# A minibinder for a helix and strand of a Euzebya protein

A glutamate projects from an acidic stretch at the start of a helix in the target, an amino acid permease-associated region from Euzebya. That helix and a neighbouring strand form the site for a 66-residue minibinder.

Target sequence, possibly one domain of the protein: MPRYLVVANLTLGGEHLLEVLRERAEDPEARFHVLAPTSAAPDGFHMHDEEEATIDAHRRLKESMRRFGELGVKEVTGELGSSRPNDAIGDVIRANSHDTFDEIILSTLPAGPSKWIAMDLPRRVERSHGIPVTHLEAPKS

Starting binder: NIKVSPSPALAKKARSRFAYNYRKAKGAKKGSKRWRKAVRRMKQLADILGEDRGETQAKLIREADQ

Folding the sequences together gives this model.
């Protein structure tokens, strides 16, 4: 029974991500856990800007989980995580030590705008946890 | 059937922000732009913190009034 950790925020609504999850959902025993880090750059933001980012992430996560549930998989669960994606991923993995993930699907903005690519997040996560990471870059418009 | 949960740290922050917006609404002229924004934020934060917005909001208001 493959279990996938899907990590995304701004790209949760993207057709690119949905298509990859549709491929994984060809196995009806697949289970998805969706983590939305509430990432906002800590510098230069007002307090209400971070609050708005959290509220927007919550809305995006709920909408995307509905779409993922329509793929016919065994389970779709989700959570909002901390604004630091490496910490958010670590917390989720530790909380699931008895029902581990077989693959991490890390969905990012393109290399230019993506802070997660700039911090080398895919490589750091794979090294830290020993779970295969599939990195999905959103297409440039 | 679709449930989203906040992390413990995010839940604590969301409770604090709810209380902040509640105080803003109490101090603002009812119906003003500031009042409407604070009330909207309270509802959104309650949605993050619980499955039932009404019950969650009522509990948070009672806590803020203590």

All structures and binding effects here are computed and would take experiments to confirm.

The glutamate is target Glu51, met at the outset by binder Arg17, Asn21, Arg41 and Leu45. Farther along the target helix rest binder Ile48, Val4 and Ile2, while the backbones of binder Ser5 and Ser7 hydrogen-bond to target Leu80. Each design is made from the parent, the best design so far.

## The acidic patch and the binder's helices

The first design puts histidine in place of binder Asn21, isoleucine in place of Gly50 and proline in place of the binder's own Glu51. It scores level with the parent, which stays. His21 keeps the hydrogen bond to target Glu51 and also lies against it; neither loop position holds a target contact. Backbone bonding shifts from target Leu80 to Val76, perhaps an even trade.

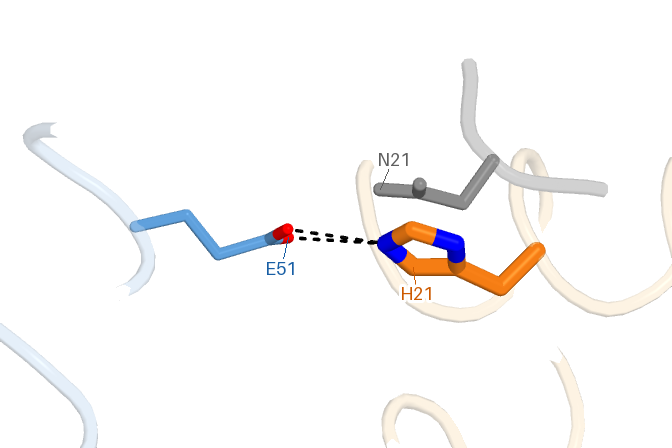
Histidine (orange) in place of binder Asn21 (gray), with target Glu51 in blue. Throughout, dashed lines are the polar contacts of just the one model drawn; the text follows the consensus of the predictions, so the two can differ.

Lysines in place of binder Pro6 and Arg17, with phenylalanine in place of Leu45, are predicted to be harmless but bring no gain and are not kept. Lys17 still touches target Glu51 but loses the salt bridge and the contact with Met47. The larger Phe45 reaches target Ile55 as well as Glu51, possibly compensating, while Lys6 finds no lasting partner. Backbone bonding again moves from target Leu80 to Val76.

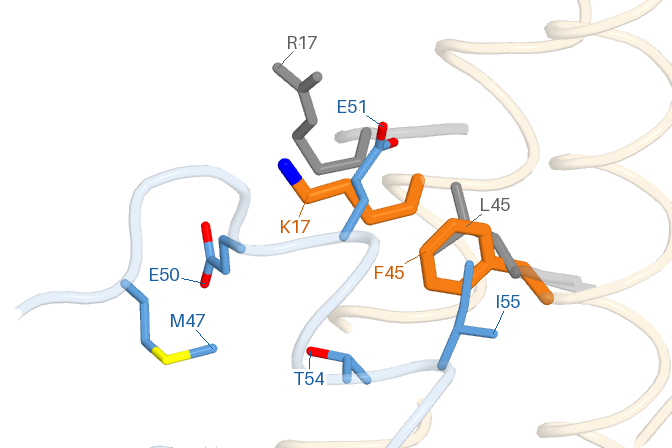
Lysine in place of binder Arg17 and phenylalanine in place of Leu45, with target Met47, Glu51 and Ile55.

With tyrosine in place of binder Phe18, leucine in place of Ala19 and lysine in place of Gln44, the design scores below the parent. Of the original residues, only Gln44 contacts the target, at Ile55. The new complex cannot be modelled reliably, so the cause stays open.

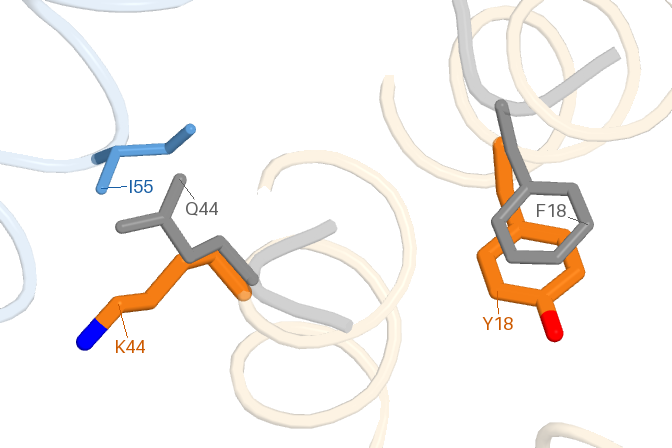
Lysine in place of binder Gln44 and tyrosine in place of Phe18, with target Ile55.

Isoleucine in place of binder Gly50, now alone, is predicted to be very harmful. The glycine has no stable target contact, and the variant's placement is uncertain. A branched side chain may strain this loop, but any such strain must depend on context, since the change is tolerated alongside His21 and Pro51.

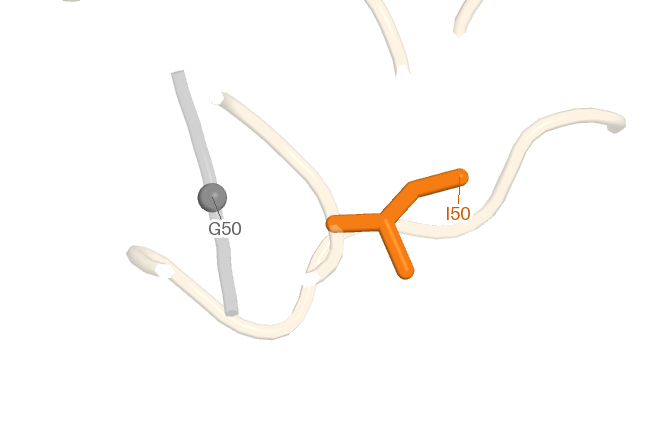
Isoleucine in place of binder Gly50, with no target residue near enough to draw.

Glutamine in place of binder Arg41 sharply decreases predicted affinity. The arginine forms salt bridges with target Glu51 and Glu52, which a neutral amide cannot replace. No dependable model of the variant emerges, but this single change suggests that the acidic patch needs the arginine's charge, reach or both.

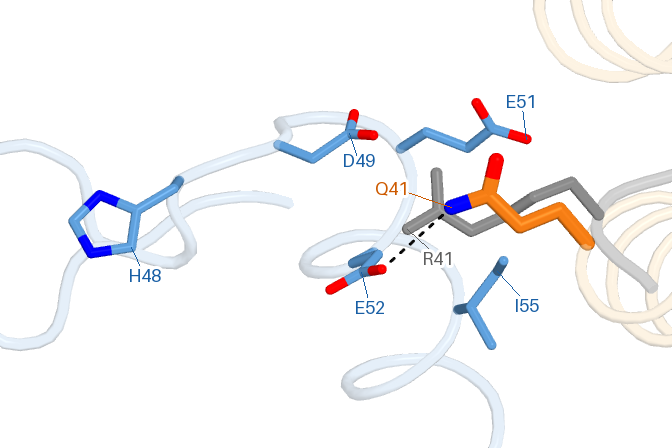
Glutamine in place of binder Arg41, with target Asp49, Glu51, Glu52 and Ile55.

Histidine in place of binder Asn21, proline in place of Glu51 and glutamate in place of Gln57 are together predicted to improve binding, and this design becomes the parent. His21 preserves the hydrogen bond to target Glu51, while binder Pro51 and Glu57 stay off the interface. Binder Arg41 gains contact with target Ile55, and Leu45 eases away from target Glu51. These small shifts do not single out a responsible change.

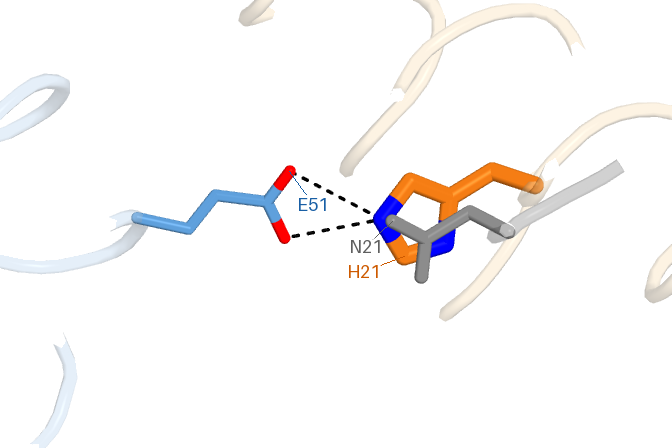
Histidine in place of binder Asn21, beside target Glu51.

## Along the target helix and the adjoining strand

Arginine in place of binder Lys3, glutamate in place of Arg41 and alanine in place of Ile48 score far below the parent. With no trustworthy model, the clues lie in the old contacts. Binder Lys3 bonds to target Gly78 through its backbone, as arginine also could. Glu41, however, would face like charges at target Asp49 and Glu51, and Ala48 would cover less of target Ile55 and His58.

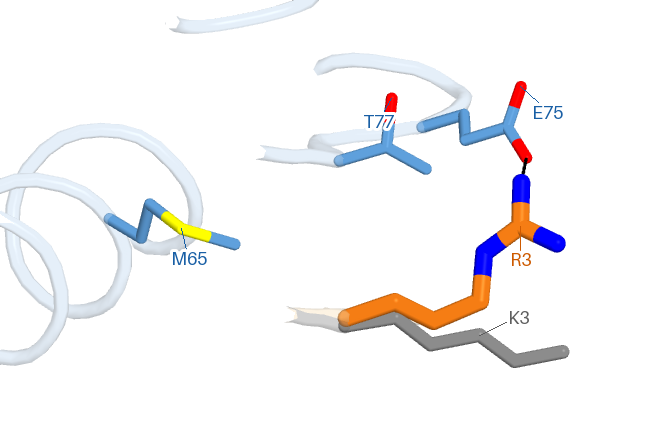
Arginine in place of binder Lys3, with target Met65, Glu75 and Thr77.

Next come tryptophan in place of binder Arg17, proline in place of Asp47 and glycine in place of Ile48. Predicted affinity decreases steeply, and the binder's position is unresolved. The changes remove the salt-bridge partners of target Glu51 and Lys62 at positions 17 and 47, and the side chain lying on target Ile55 and His58. Proline and glycine may also destabilize the binder's second helix.

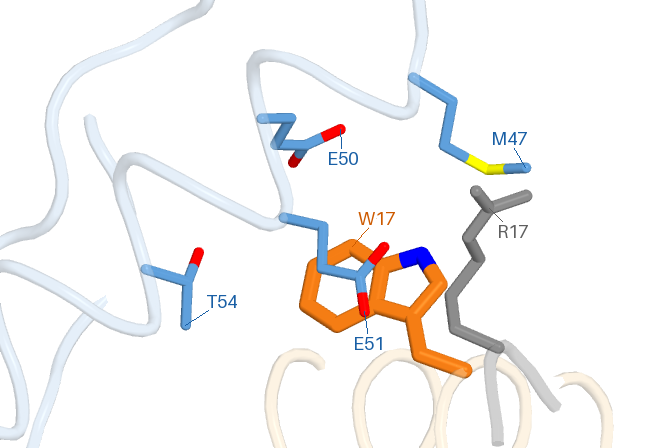
Tryptophan in place of binder Arg17, with target Met47, Glu50, Glu51 and Thr54.

Phenylalanine in place of binder Lys3, methionine in place of Leu10 and leucine in place of Asp47 are predicted to impair binding severely. Phe3 only grazes the target and loses the backbone bond to Gly78. Met10 holds target Leu80 but not Thr54, and Leu47 has a backbone hydrogen bond to target His58 but no salt bridge to Lys62. Binder Ser5 and Ser7 also lose their bonds to target Leu80, suggesting that the strand pairing comes apart.

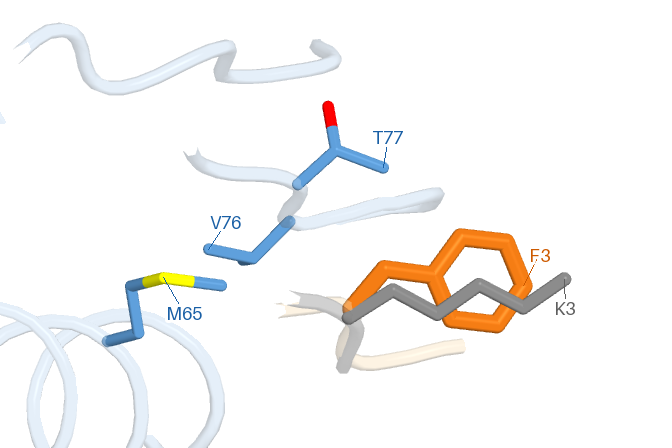
Phenylalanine in place of binder Lys3, with target Met65, Val76 and Thr77.

A design with tyrosines in place of binder Ile2 and Arg17, and glutamine in place of Arg41, scores far below the parent. Tyr2 spreads from target Met65 onto Arg66, Gly69 and Val76, and Tyr17 hydrogen-bonds to target Glu50. Yet the arginines' salt bridges are gone, and Gln41 holds no contact. Added aromatic surface apparently cannot make up for lost charge pairing.

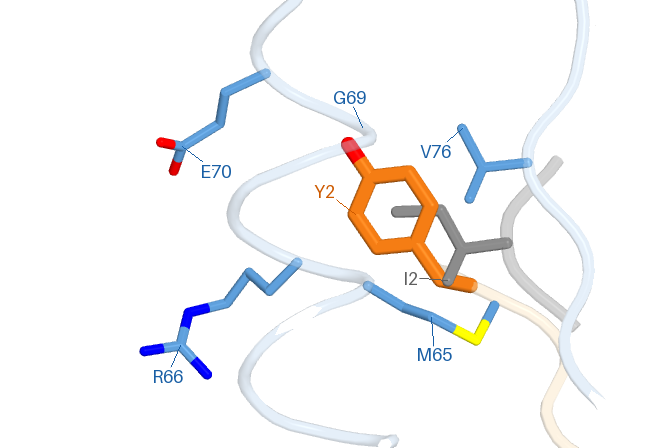
Tyrosine in place of binder Ile2, with target Met65, Arg66, Gly69 and Val76.

Phenylalanines in place of binder Leu10 and Arg41, with asparagine in place of Arg17, are predicted to be very harmful. The complex is too uncertain to interpret. The acidic patch again loses its arginine partners, and a rigid ring may fit poorly where Leu10 meets target Thr54 and Leu80.

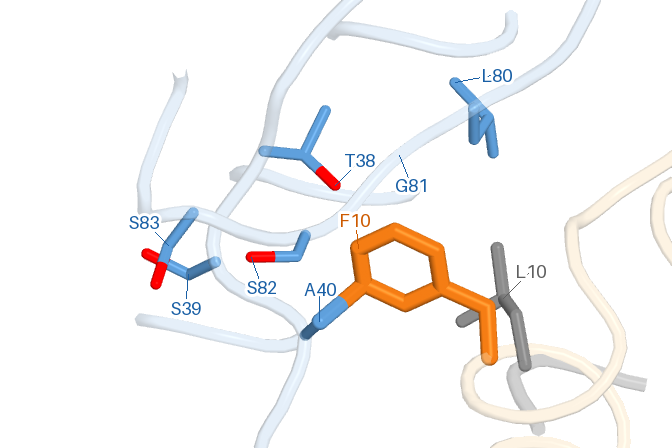
Phenylalanine in place of binder Leu10, with target Thr38, Leu80, Gly81 and Ser82.

With alanine in place of binder Ile2, leucine in place of Val4 and glutamate in place of Leu45, predicted affinity decreases. Leu4 keeps target Leu61 and Met65 and adds His58, Lys62 and Gly78. Against that, Ala2 scarcely reaches target Met65, and Glu45 brings negative charge close to target Glu51. Repulsion and lost packing plausibly outweigh anything the leucine offers.

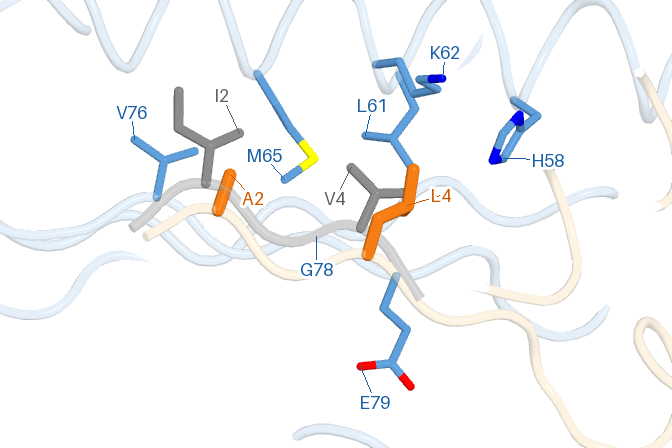
Leucine in place of binder Val4 and alanine in place of Ile2, with target His58, Leu61, Lys62 and Met65.

Aspartate in place of binder Ser5, arginine in place of His21 and lysine in place of Arg41 score far below the parent. Asp5 keeps the backbone bonds to target Gly78 and Leu80, and Arg21 turns a hydrogen bond with target Glu51 into a salt bridge. Lys41 pairs with target Glu52, giving up Asp49, Glu51 and Ile55. Arginine's broad guanidinium group may matter beyond its charge at position 41, though the other changes could share the blame.

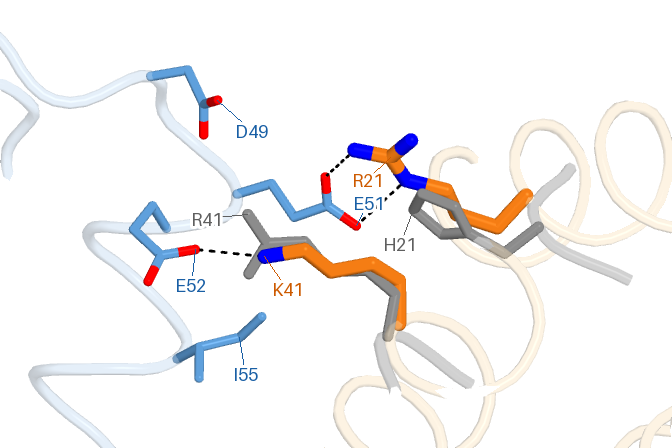
Lysine in place of binder Arg41 and arginine in place of His21, with target Asp49, Glu51, Glu52 and Ile55.

## Around target Leu80, and the binder's outlying loop

Glycine in place of binder Glu55 is predicted to be helpful and joins the parent. Neither residue holds a target contact, so the interface does not explain the gain. An effect on the loop's flexibility or the binder's net charge is possible.

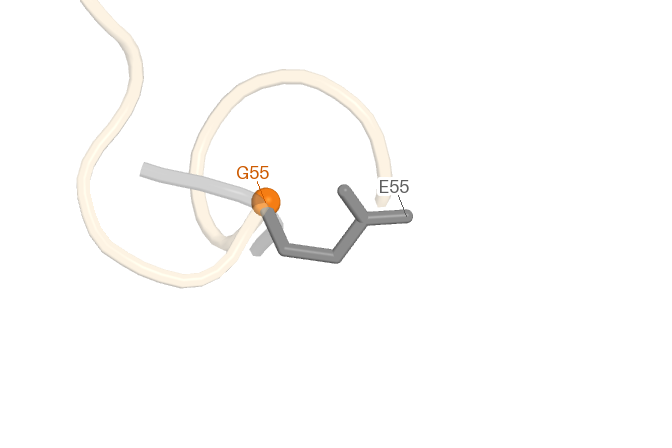
Glycine in place of binder Glu55, with no target residue within drawing range.

Arginine in place of binder Ile2, phenylalanine in place of Leu10 and glutamate in place of Arg41 greatly decrease predicted affinity. No reliable arrangement is found. Reversing the charge beside target Glu51 and Glu52 is a likely cause, although the nonpolar contacts with target Met65 and Leu80 may suffer too.

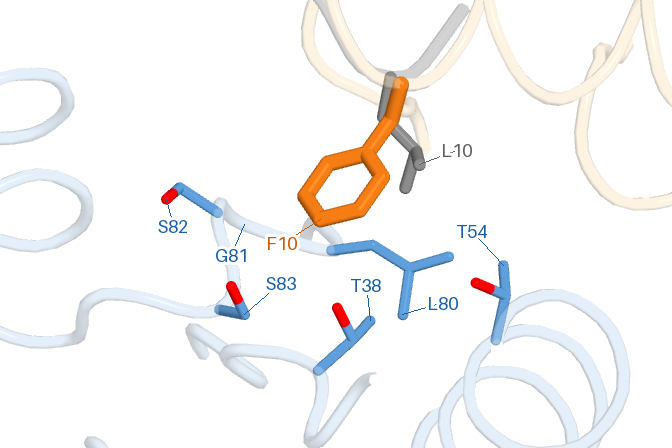
Phenylalanine in place of binder Leu10, with target Thr38, Thr54 and Leu80.

Tyrosine in place of binder Ser5, by itself, is predicted to impair binding severely. The backbone bonds to target Gly78 and Leu80 persist, so the contacts leave the loss unexplained. The earlier design carrying Asp5 likewise keeps these bonds and fares poorly, hinting that the side chain matters too.

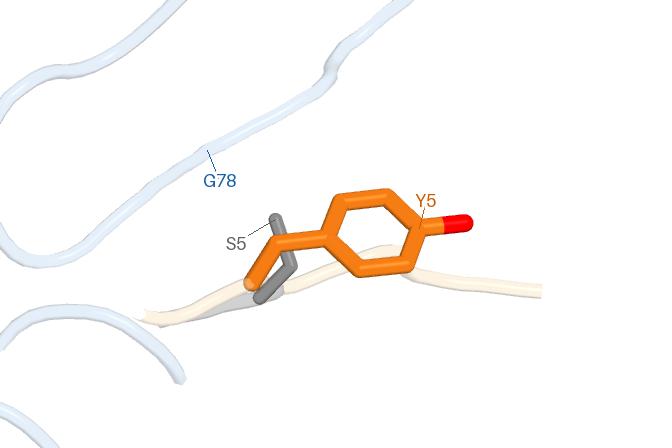
Tyrosine in place of binder Ser5, beside target Gly78.

Threonine in place of binder Ile48 scores far below the parent. Isoleucine spans target Ile55, His58 and Leu80, whereas threonine retains only His58. Binder Leu10 also shifts from target Thr54 toward Thr38 and Gly81. Threonine branches like isoleucine but is shorter and polar, so this surface seems to need the larger hydrocarbon side chain.

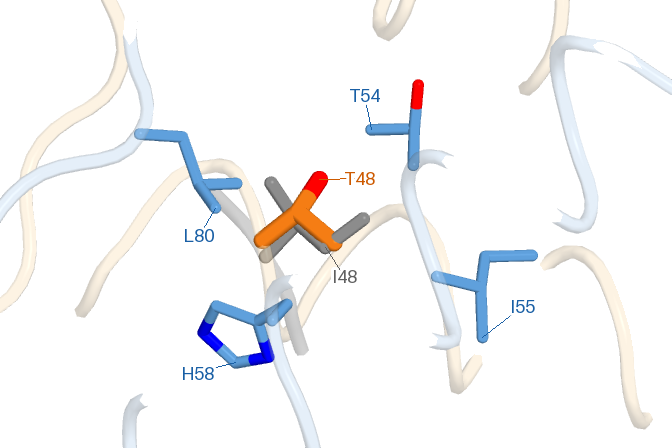
Threonine in place of binder Ile48, with target Thr54, Ile55, His58 and Leu80.

With leucine in place of binder Ala14, lysine in place of Arg40 and aspartate in place of Gly54, predicted affinity increases, and all three changes are kept. Leu14 just brushes target Thr54, and the other two make no lasting contact. Binder Val4 gains target Lys62 and Ser7 gains target Glu79, while binder Leu10 and Asp47 lose their packing against target Thr54 and His58, respectively. The gain cannot be assigned to any one change.

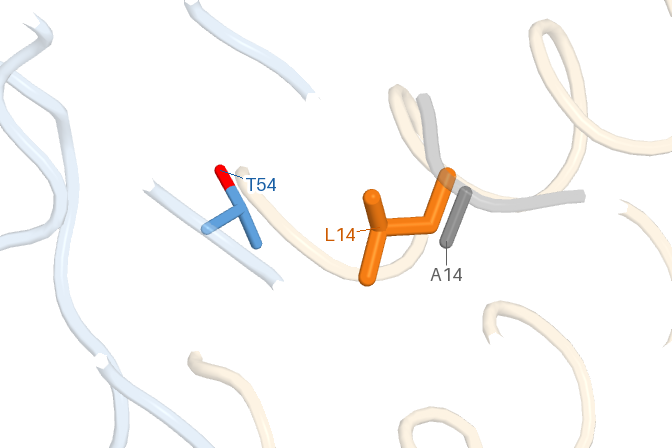
Leucine in place of binder Ala14, beside target Thr54.

## The whole interface

This last design is the best overall, scoring far above the start with a confidently modelled interface. It carries His21, Pro51 and Glu57, then Gly55, then Leu14, Lys40 and Asp54. Of these, only His21 is in steady contact with the target.

Final binder: NIKVSPSPALAKKLRSRFAYHYRKAKGAKKGSKRWRKAVKRMKQLADILGPDRDGTEAKLIREADQ

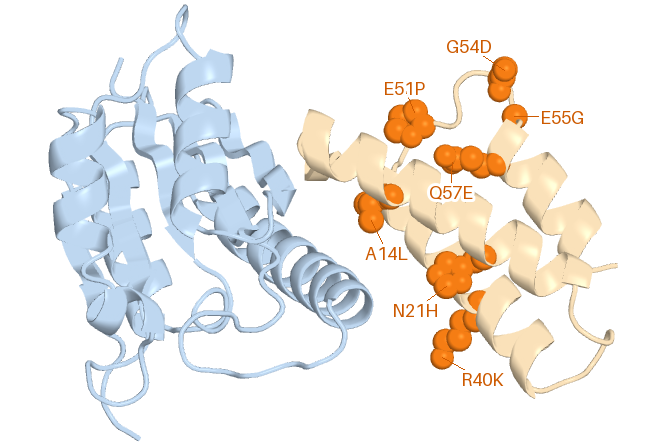
The final complex, with the target pale blue, the binder pale orange and side chains that differ from the start as orange spheres.

The predictions favor long, positive side chains facing the target's acidic patch. Binder Arg41, bridging target Asp49 and Glu51, is the clearest case: every design replacing it scores far lower, although only glutamine is tested alone. Binder Lys13 pairs with target Glu50, and Arg17 and His21 engage target Glu51. Lysine at 17 is tolerated in one combination, while designs with glutamate at 41 or 45 score lower.

Along the target helix, the predictions favor nonpolar packing, above all binder Ile48 on target Ile55 and His58, where smaller or polar residues are best avoided. Binder Ile2 and Val4 cover target Met65, Leu10 covers target Leu80, and Asp47 pairs with target Lys62, though none is changed in isolation.

At the strand, the favored design pairs the backbones of binder Lys3, Ser5 and Ser7 with target Gly78 and Leu80, keeping a small serine at position 5 and avoiding a bulky tyrosine. Away from the interface, the predictions favor glycine at binder position 55 and count against isoleucine alone in place of Gly50.